The target is a STAS domain-containing protein: MLKISVVETHGQRRLVLEGKLAGPWTTEVEKAWRDAGSQLQGRKLIVDLSNVTLISADGKETLVRLMEEGAKFSCGDVLTKHVLKQLAQRDGCKP

Starting nanobody, numbered sequentially along the chain: QVQLQESGGGLVQPGGSLRLSCAASGGTSTSGSMSWVRQAPGEGREWVSSIGLLRGTTFYADSVKGRFTIARDNVKNTLYLLMDSLKSDDTAVYYCAKGGLAGYPETFEHWGQGTQVTVSS

Structure prediction before any mutation:
Amino acid sequence: MLKISVVETHGQRRLVLEGKLAGPWTTEVEKAWRDAGSQLQGRKLIVDLSNVTLISADGKETLVRLMEEGAKFSCGDVLTKHVLKQLAQRDGCKP
Amino acid sequence: QVQLQESGGGLVQPGGSLRLSCAASGGTSTSGSMSWVRQAPGEGREWVSSIGLLRGTTFYADSVKGRFTIARDNVKNTLYLLMDSLKSDDTAVYYCAKGGLAGYPETFEHWGQGTQVTVSS
Repeated sequence: MLKISVVETHGQRRLVLEGKLAGPWTTEVEKAWRDAGSQLQGRKLIVDLSNVTLISADGKETLVRLMEEGAKFSCGDVLTKHVLKQLAQRDGCKP
Repeated sequence: QVQLQESGGGLVQPGGSLRLSCAASGGTSTSGSMSWVRQAPGEGREWVSSIGLLRGTTFYADSVKGRFTIARDNVKNTLYLLMDSLKSDDTAVYYCAKGGLAGYPETFEHWGQGTQVTVSS
């Protein structure tokens, strides 16, 4: 199960993903990404992976699509950082 | 520092074709996208097309889909926009841009100086 939420902070809109990025939930992530990118009004958009516990093959493909559209990612652990580095062929997480 | 220089603009009749080029230098990032944006006189900036730098995924505004093709030559570090079936509505200054979110020009980080495209009989 994946929980998707949008959090507004000073200067940022964060798309917060919690749980398993897998299966039917990848479609909802893509929809949420598109919605979150509209009307940013100067805010930075960050995809927050800090509480993602699993990334499936489908989930990895979703992350690559977001990377191609310019997504920036925040990561919570070494495993997630490793996954993003593999996908981006360089460091893929914001510090 | 990223530097972007557009070329290839000009005057063309309706129905004609043009190829725009954008020479990029400075950065060597493989993440994000490069984009074309246009601005007609008295209008705001309109996103035209983007291409992802990692896998080359292409994105197009509905107004140009099927008529324009974005492409990138990684060896020459050059971005192209192939424009076919040009209409008077396509008259604008065309800018090359890098960084930010595809589709959202207000987020783009680096810009070229622009090249004029004029579609008129």

All structures and outcomes here were computed, not measured, with each ranking drawn from a predicted interface.

## Variant 1: R55N

R55N ranked worse than the starting sequence. In the binder's CDR2, Arg55 had formed a salt bridge with target Glu61, rested against Val64 and hydrogen-bonded through its backbone to Glu68. Asparagine is neutral and much shorter, so losing the bridge was a plausible cause, though the variant could not be placed reliably on the target. Arg55 stayed.

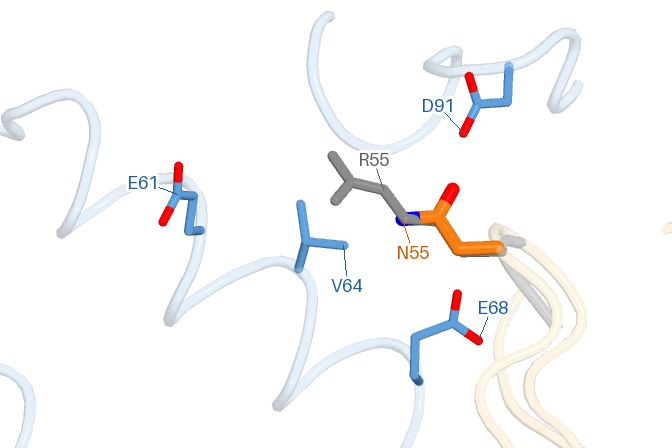
R55N, with the old side chain in gray, the new one in orange and target Glu61, Val64, Glu68 and Asp91 in blue. Only one of the repeated predictions is pictured each time, with dashes for its possible hydrogen bonds; the discussion ignores those that don't recur across predictions.

## Variant 2: L53R

L53R ranked better and became the parent sequence. Leu53 in CDR2 had only grazed target Glu68, whereas arginine hydrogen-bonded to the backbone of target Ala88 and lay against Arg90. Binder Thr30 also gained a backbone hydrogen bond to Arg90, and binder Leu54 met target Met67. These gains apparently outweighed bringing two positive charges together.

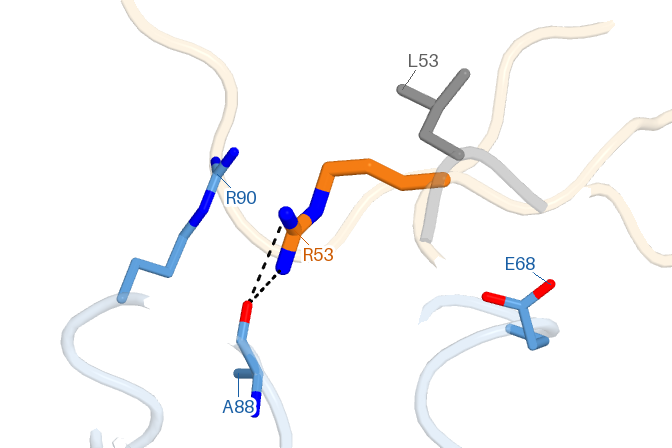
L53R beside target Glu68, Ala88 and Arg90.

## Variant 3: T30K

T30K left the ranking about the same and was not kept. The backbone hydrogen bond from CDR1 Thr30 to target Arg90 disappeared, and lysine found no lasting partner, suggesting that this bond contributed little.

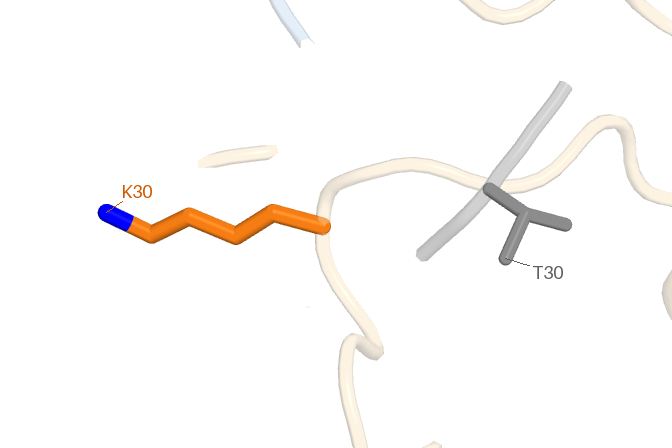
T30K, with the old binder laid onto the new pose and no target residue close enough to draw.

## Variant 4: R55F+F59R

This CDR2 pair ranked far worse than the parent sequence and gave no dependable model of the complex. Phenylalanine could not replace the salt bridge from Arg55 to target Glu61, while F59R removed a ring that had covered target Glu68 and Glu69. Either loss could have been responsible, and both mutations were dropped.

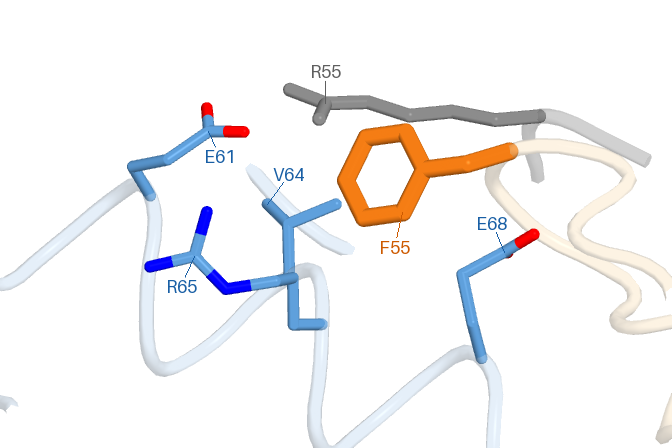
R55F laid onto the earlier pose, near target Glu61, Val64, Arg65 and Glu68.

## Variant 5: T57N+G100Q

T57N+G100Q also ranked far worse and was discarded, its position on the target uncertain. Thr57 in CDR2 had held target Glu68 through backbone and side-chain hydrogen bonds, while Gly100 in CDR3 had skimmed target Glu69 and Gly70. Asparagine may have had the wrong bonding geometry, or glutamine may have lacked room, but the two were not tested separately.

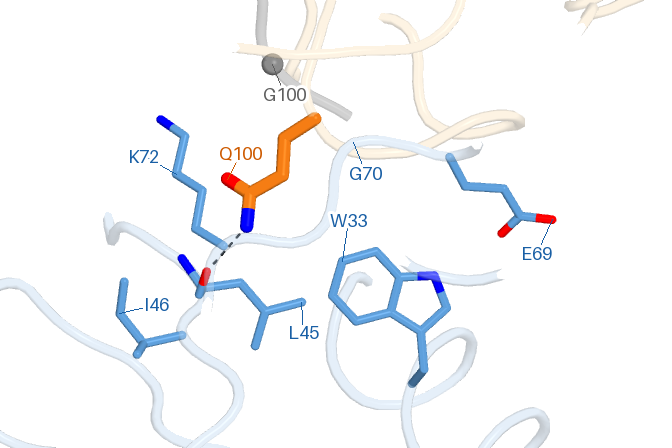
G100Q among target Trp33, Leu45, Ile46, Glu69, Gly70 and Lys72.

## Variant 6: S31Q

With S31Q, the ranking was essentially unchanged. Ser31 in CDR1 had made no consistent contact, and the longer, neutral glutamine only brushed target Arg90, seemingly too lightly to matter. The parent sequence kept serine.

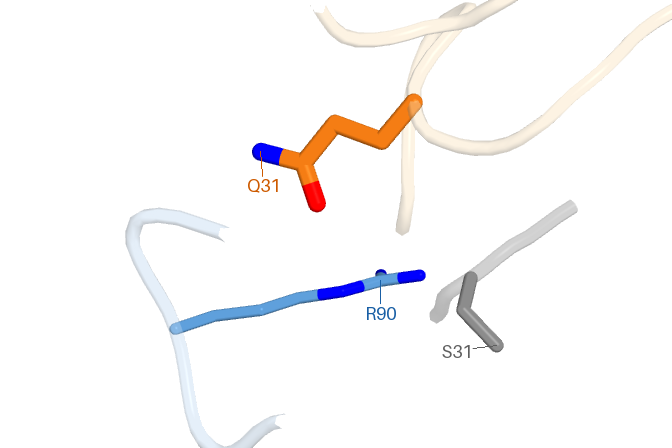
S31Q near target Arg90, with the old binder laid onto the new pose.

## Variant 7: S33A

S33A ranked about level with the parent sequence and was not adopted. At this CDR1 position, both serine and alanine made only glancing contact with target Glu68, so the hydroxyl appeared dispensable. Binder Ala102 lost its packing against target Glu69 without an evident cost.

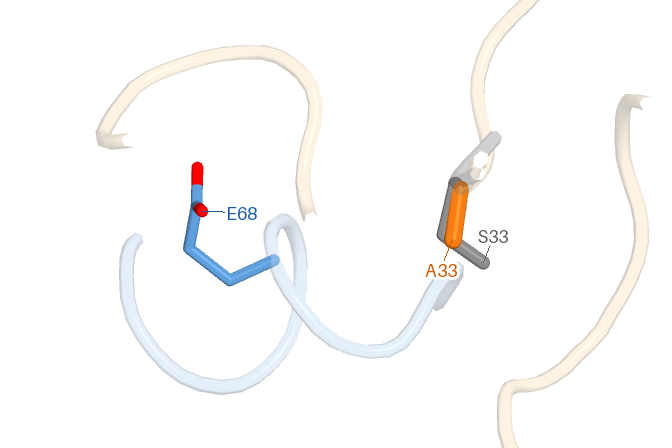
S33A next to target Glu68.

## Variant 8: L54D

L54D ranked far worse, and no convincing binding arrangement emerged. Leu54 in CDR2 had nestled against target Met67, Ala88 and Gln89, with its backbone bonded to Glu68. Aspartate would put a negative charge on a largely nonpolar patch beside that glutamate, which probably explained the result. Leucine was retained.

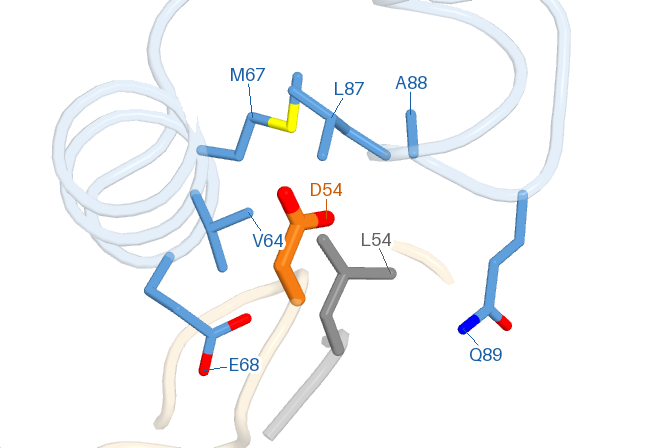
L54D laid onto the earlier pose, with target residues including Met67, Glu68, Ala88 and Gln89.

## Variant 9: G52S

G52S ranked far worse and was rejected. Gly52 in CDR2 had scarcely met target Glu68, and the variant had no reliable placement, so contacts did not explain the drop. Glycine may have provided space or a backbone shape that the following residues needed to surround Glu68.

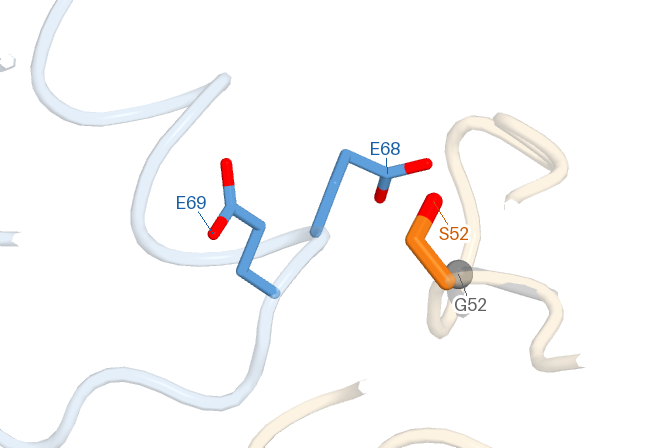
G52S laid onto the earlier pose, beside target Glu68 and Glu69.

## Variant 10: L54F

L54F ranked worse, so leucine again stayed. Phenylalanine preserved the contacts with target Met67, Ala88 and Glu68 but lost Gln89. Binder Arg53 also lost its bond to Ala88 and its packing against target Arg90, and binder Thr30 let go of Arg90. The larger ring seemed to suit the patch chemically while unsettling its neighbors.

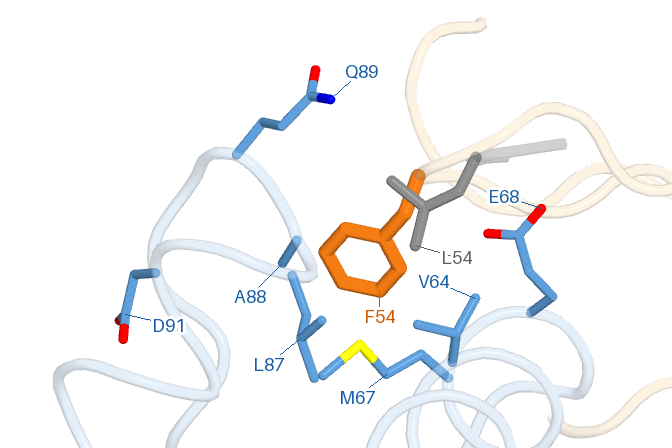
L54F among target residues including Met67, Glu68, Ala88 and Gln89.

## Variant 11: F59A

F59A ranked far worse and was set aside. Binder Phe59 had lain across target Glu68 and Glu69, and without its ring the complex could not be modelled with confidence. Glutamates have nonpolar stems beneath their charged tips, and alanine was probably too small to cover them.

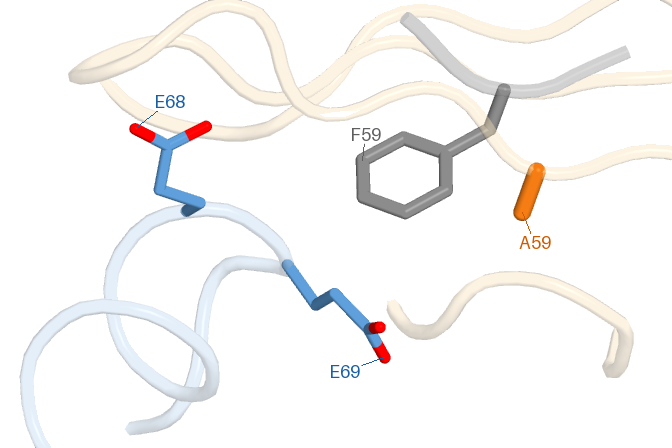
F59A opposite target Glu68 and Glu69.

## Variant 12: T30Q+R55D

Together, these mutations ranked far worse, with no trustworthy pose, and neither was kept. Binder Thr30 had bonded through its backbone to target Arg90, and Arg55 had paired with target Glu61. Since position 30 had tolerated lysine, repulsion between Asp55 and Glu61 was the likelier cause, although it was not isolated.

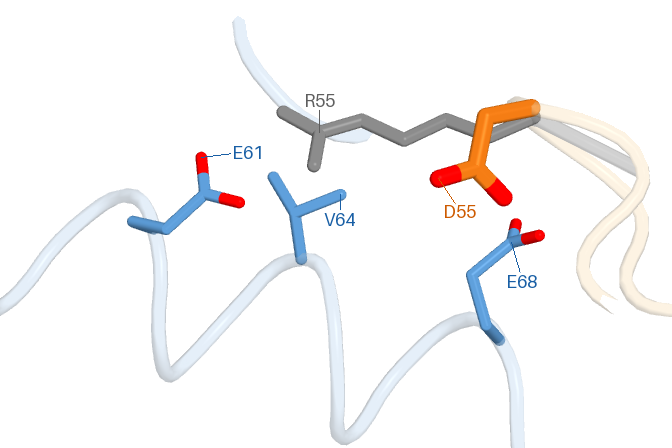
R55D laid onto the earlier pose, near target Glu61, Val64 and Glu68.

## Variant 13: S33V

S33V ranked better and joined L53R in the parent sequence. Where serine had hardly reached target Glu68, valine settled against Glu69. Alanine had made no difference here, so the benefit probably came from valine's extra nonpolar bulk filling a small gap.

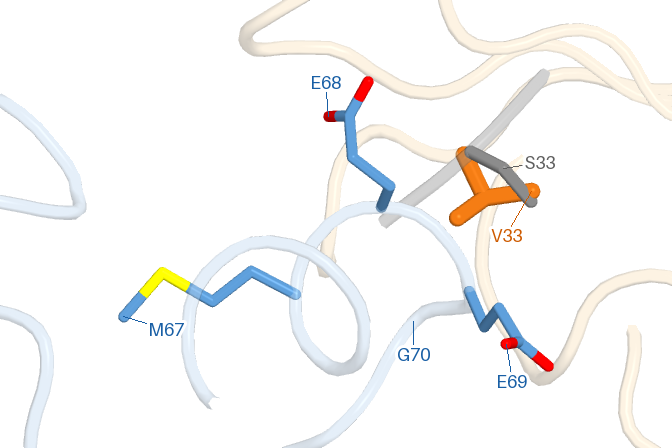
S33V with target Met67, Glu68, Glu69 and Gly70.

## Variant 14: R55Y+A102K

Against the new parent sequence, R55Y+A102K ranked far worse and was dropped. Tyr55 kept the contacts with target Val64 and Glu68 but lost the Glu61 salt bridge, and binder Arg53 lost a backbone bond to Glu68. In CDR3, Lys102 preserved alanine's packing and backbone-to-backbone bond with target Glu69. That pointed toward position 55, without clearing the lysine.

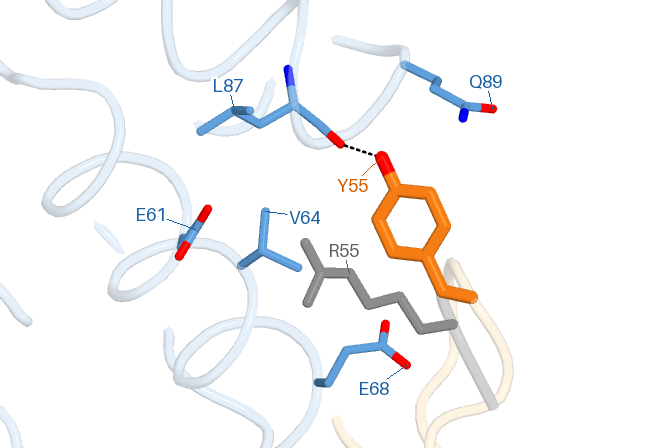
R55Y with target Glu61, Val64, Glu68, Leu87 and Gln89.

## Variant 15: R53L+L101Y

This combination ranked far worse and was not carried forward. In CDR3, Tyr101 kept leucine's contacts with target Trp33, Leu45 and Gly70, adding Leu40 and a hydrogen bond to the Leu45 backbone. However, Leu53 gave up arginine's hold on target Glu68, Ala88 and Arg90. Binder Leu54 also left target Met67, and binder Glu109 lost a salt bridge to target Lys72. The added contacts evidently did not compensate.

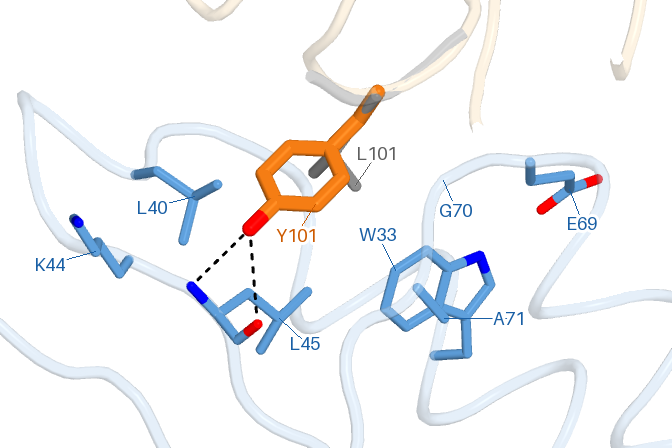
L101Y among target residues including Trp33, Leu40, Leu45 and Gly70.

## Variant 16: V33M+R53Y

V33M+R53Y ranked far worse, leaving the parent sequence unchanged. Binder Met33 only skirted target Glu68 and Glu69, losing valine's closer fit. Tyr53 retained the backbone bond to Glu68 but not the contacts with target Ala88 and Arg90. Both changes may have contributed, and bulk alone seemed insufficient at either site.

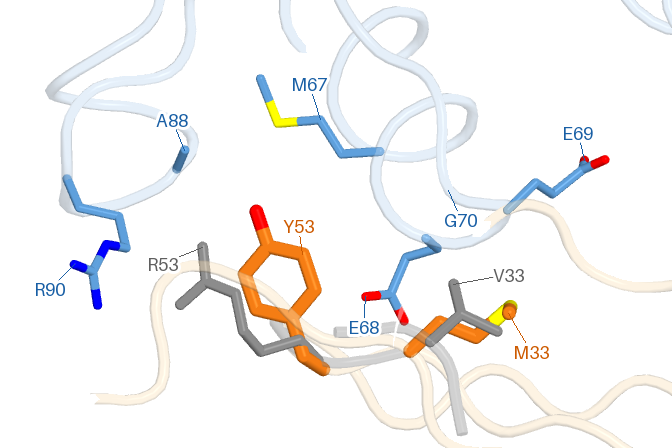
V33M+R53Y with target residues including Glu68, Glu69, Ala88 and Arg90.

## Variant 17: R53L

On its own, R53L ranked worse, and arginine stayed. Leucine again made only faint contact with target Glu68 and missed Ala88 and Arg90, while binder Leu54 lost target Met67. The drop was smaller than with R53L+L101Y, suggesting that Tyr101 had been a liability in that pair despite its extra contacts.

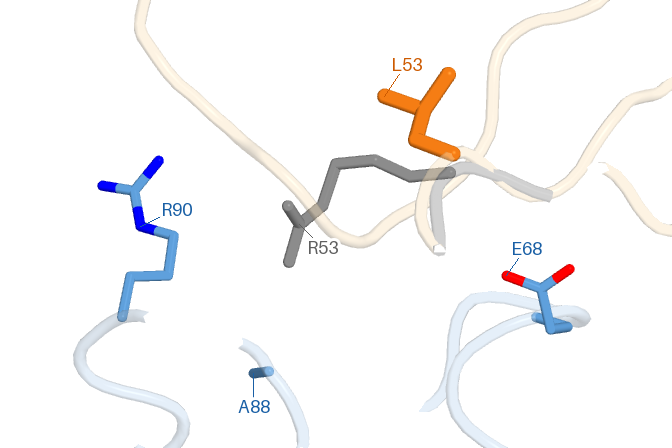
R53L near target Glu68, Ala88 and Arg90.

## Variant 18: R53G

R53G likewise ranked worse and was discarded. The hydrogen bonds to target Glu68 and Ala88 vanished, as did the Arg90 contact and the bridge from binder Glu109 to target Lys72. With both glycine and leucine falling short, arginine's long reach and polar tip seemed to be what mattered.

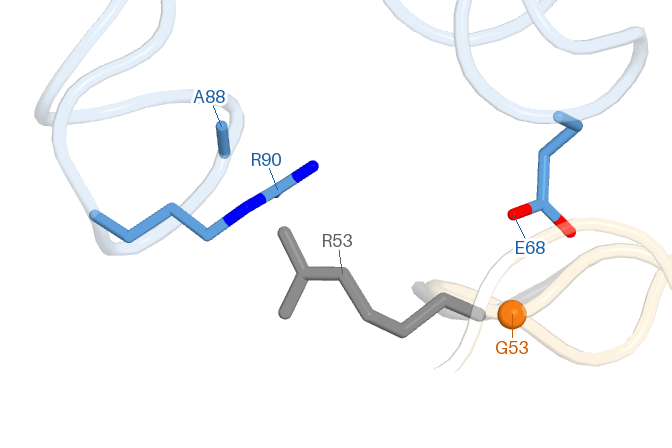
R53G alongside target Glu68, Ala88 and Arg90.

## Variant 19: S31E+Y104R

S31E+Y104R ranked better, and both mutations were kept. Binder Ser31 had only brushed target Arg90, but glutamate lay against it and formed a salt bridge, which the neutral glutamine tried earlier could not do. In CDR3, Arg104 maintained tyrosine's contact with target Gly37 and added hydrogen bonds to the backbones of target Arg34 and Gly37. Either mutation or both could have supplied the gain.

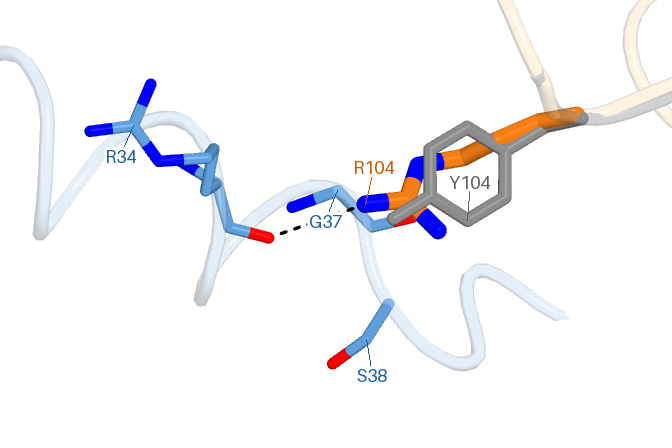
Y104R beside target Arg34, Gly37 and Ser38.

## The final sequence and what the target favors

The best design overall carried S31E+S33V+L53R+Y104R. It ranked far better than the start and had a confidently predicted interface.

Final sequence: QVQLQESGGGLVQPGGSLRLSCAASGGTSTEGVMSWVRQAPGEGREWVSSIGRLRGTTFYADSVKGRFTIARDNVKNTLYLLMDSLKSDDTAVYYCAKGGLAGRPETFEHWGQGTQVTVSS

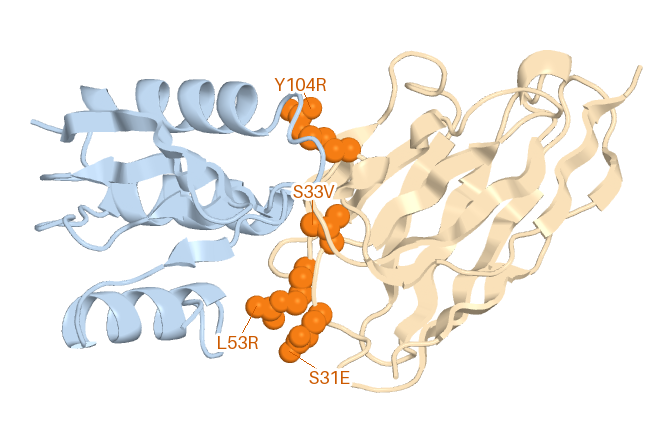
The final complex, with the target in pale blue, the binder in pale orange and side chains that differ from the start as orange spheres.

The predictions favor a binder whose CDR2 residues 53 to 57 surround target Glu68 with backbone hydrogen bonds, supported by the Thr57 side chain. Around this core they prefer glycine at 52, arginine at 53 to reach target Ala88 and Arg90, and leucine at 54 against target Met67 and Ala88. They also favor arginine at 55 opposite target Glu61 and an aromatic ring at 59 over target Glu69.

Outside CDR2, compact, branched Val33 suits target Glu69, which also bonds to the backbone of binder Ala102, while binder Leu101 offers a nonpolar contact to target Trp33. An acidic residue at binder 31 facing target Arg90 and an arginine at binder 104 bonding to the target backbone are favored as a pair.

The predictions argue against removing the positive charge at binder 55, putting an acid or a larger ring at 54, trimming Phe59, replacing Arg53 or adding even a small side chain at 52. T57N, G100Q, A102K, L101Y and V33M also merit caution, though each appeared only alongside another mutation.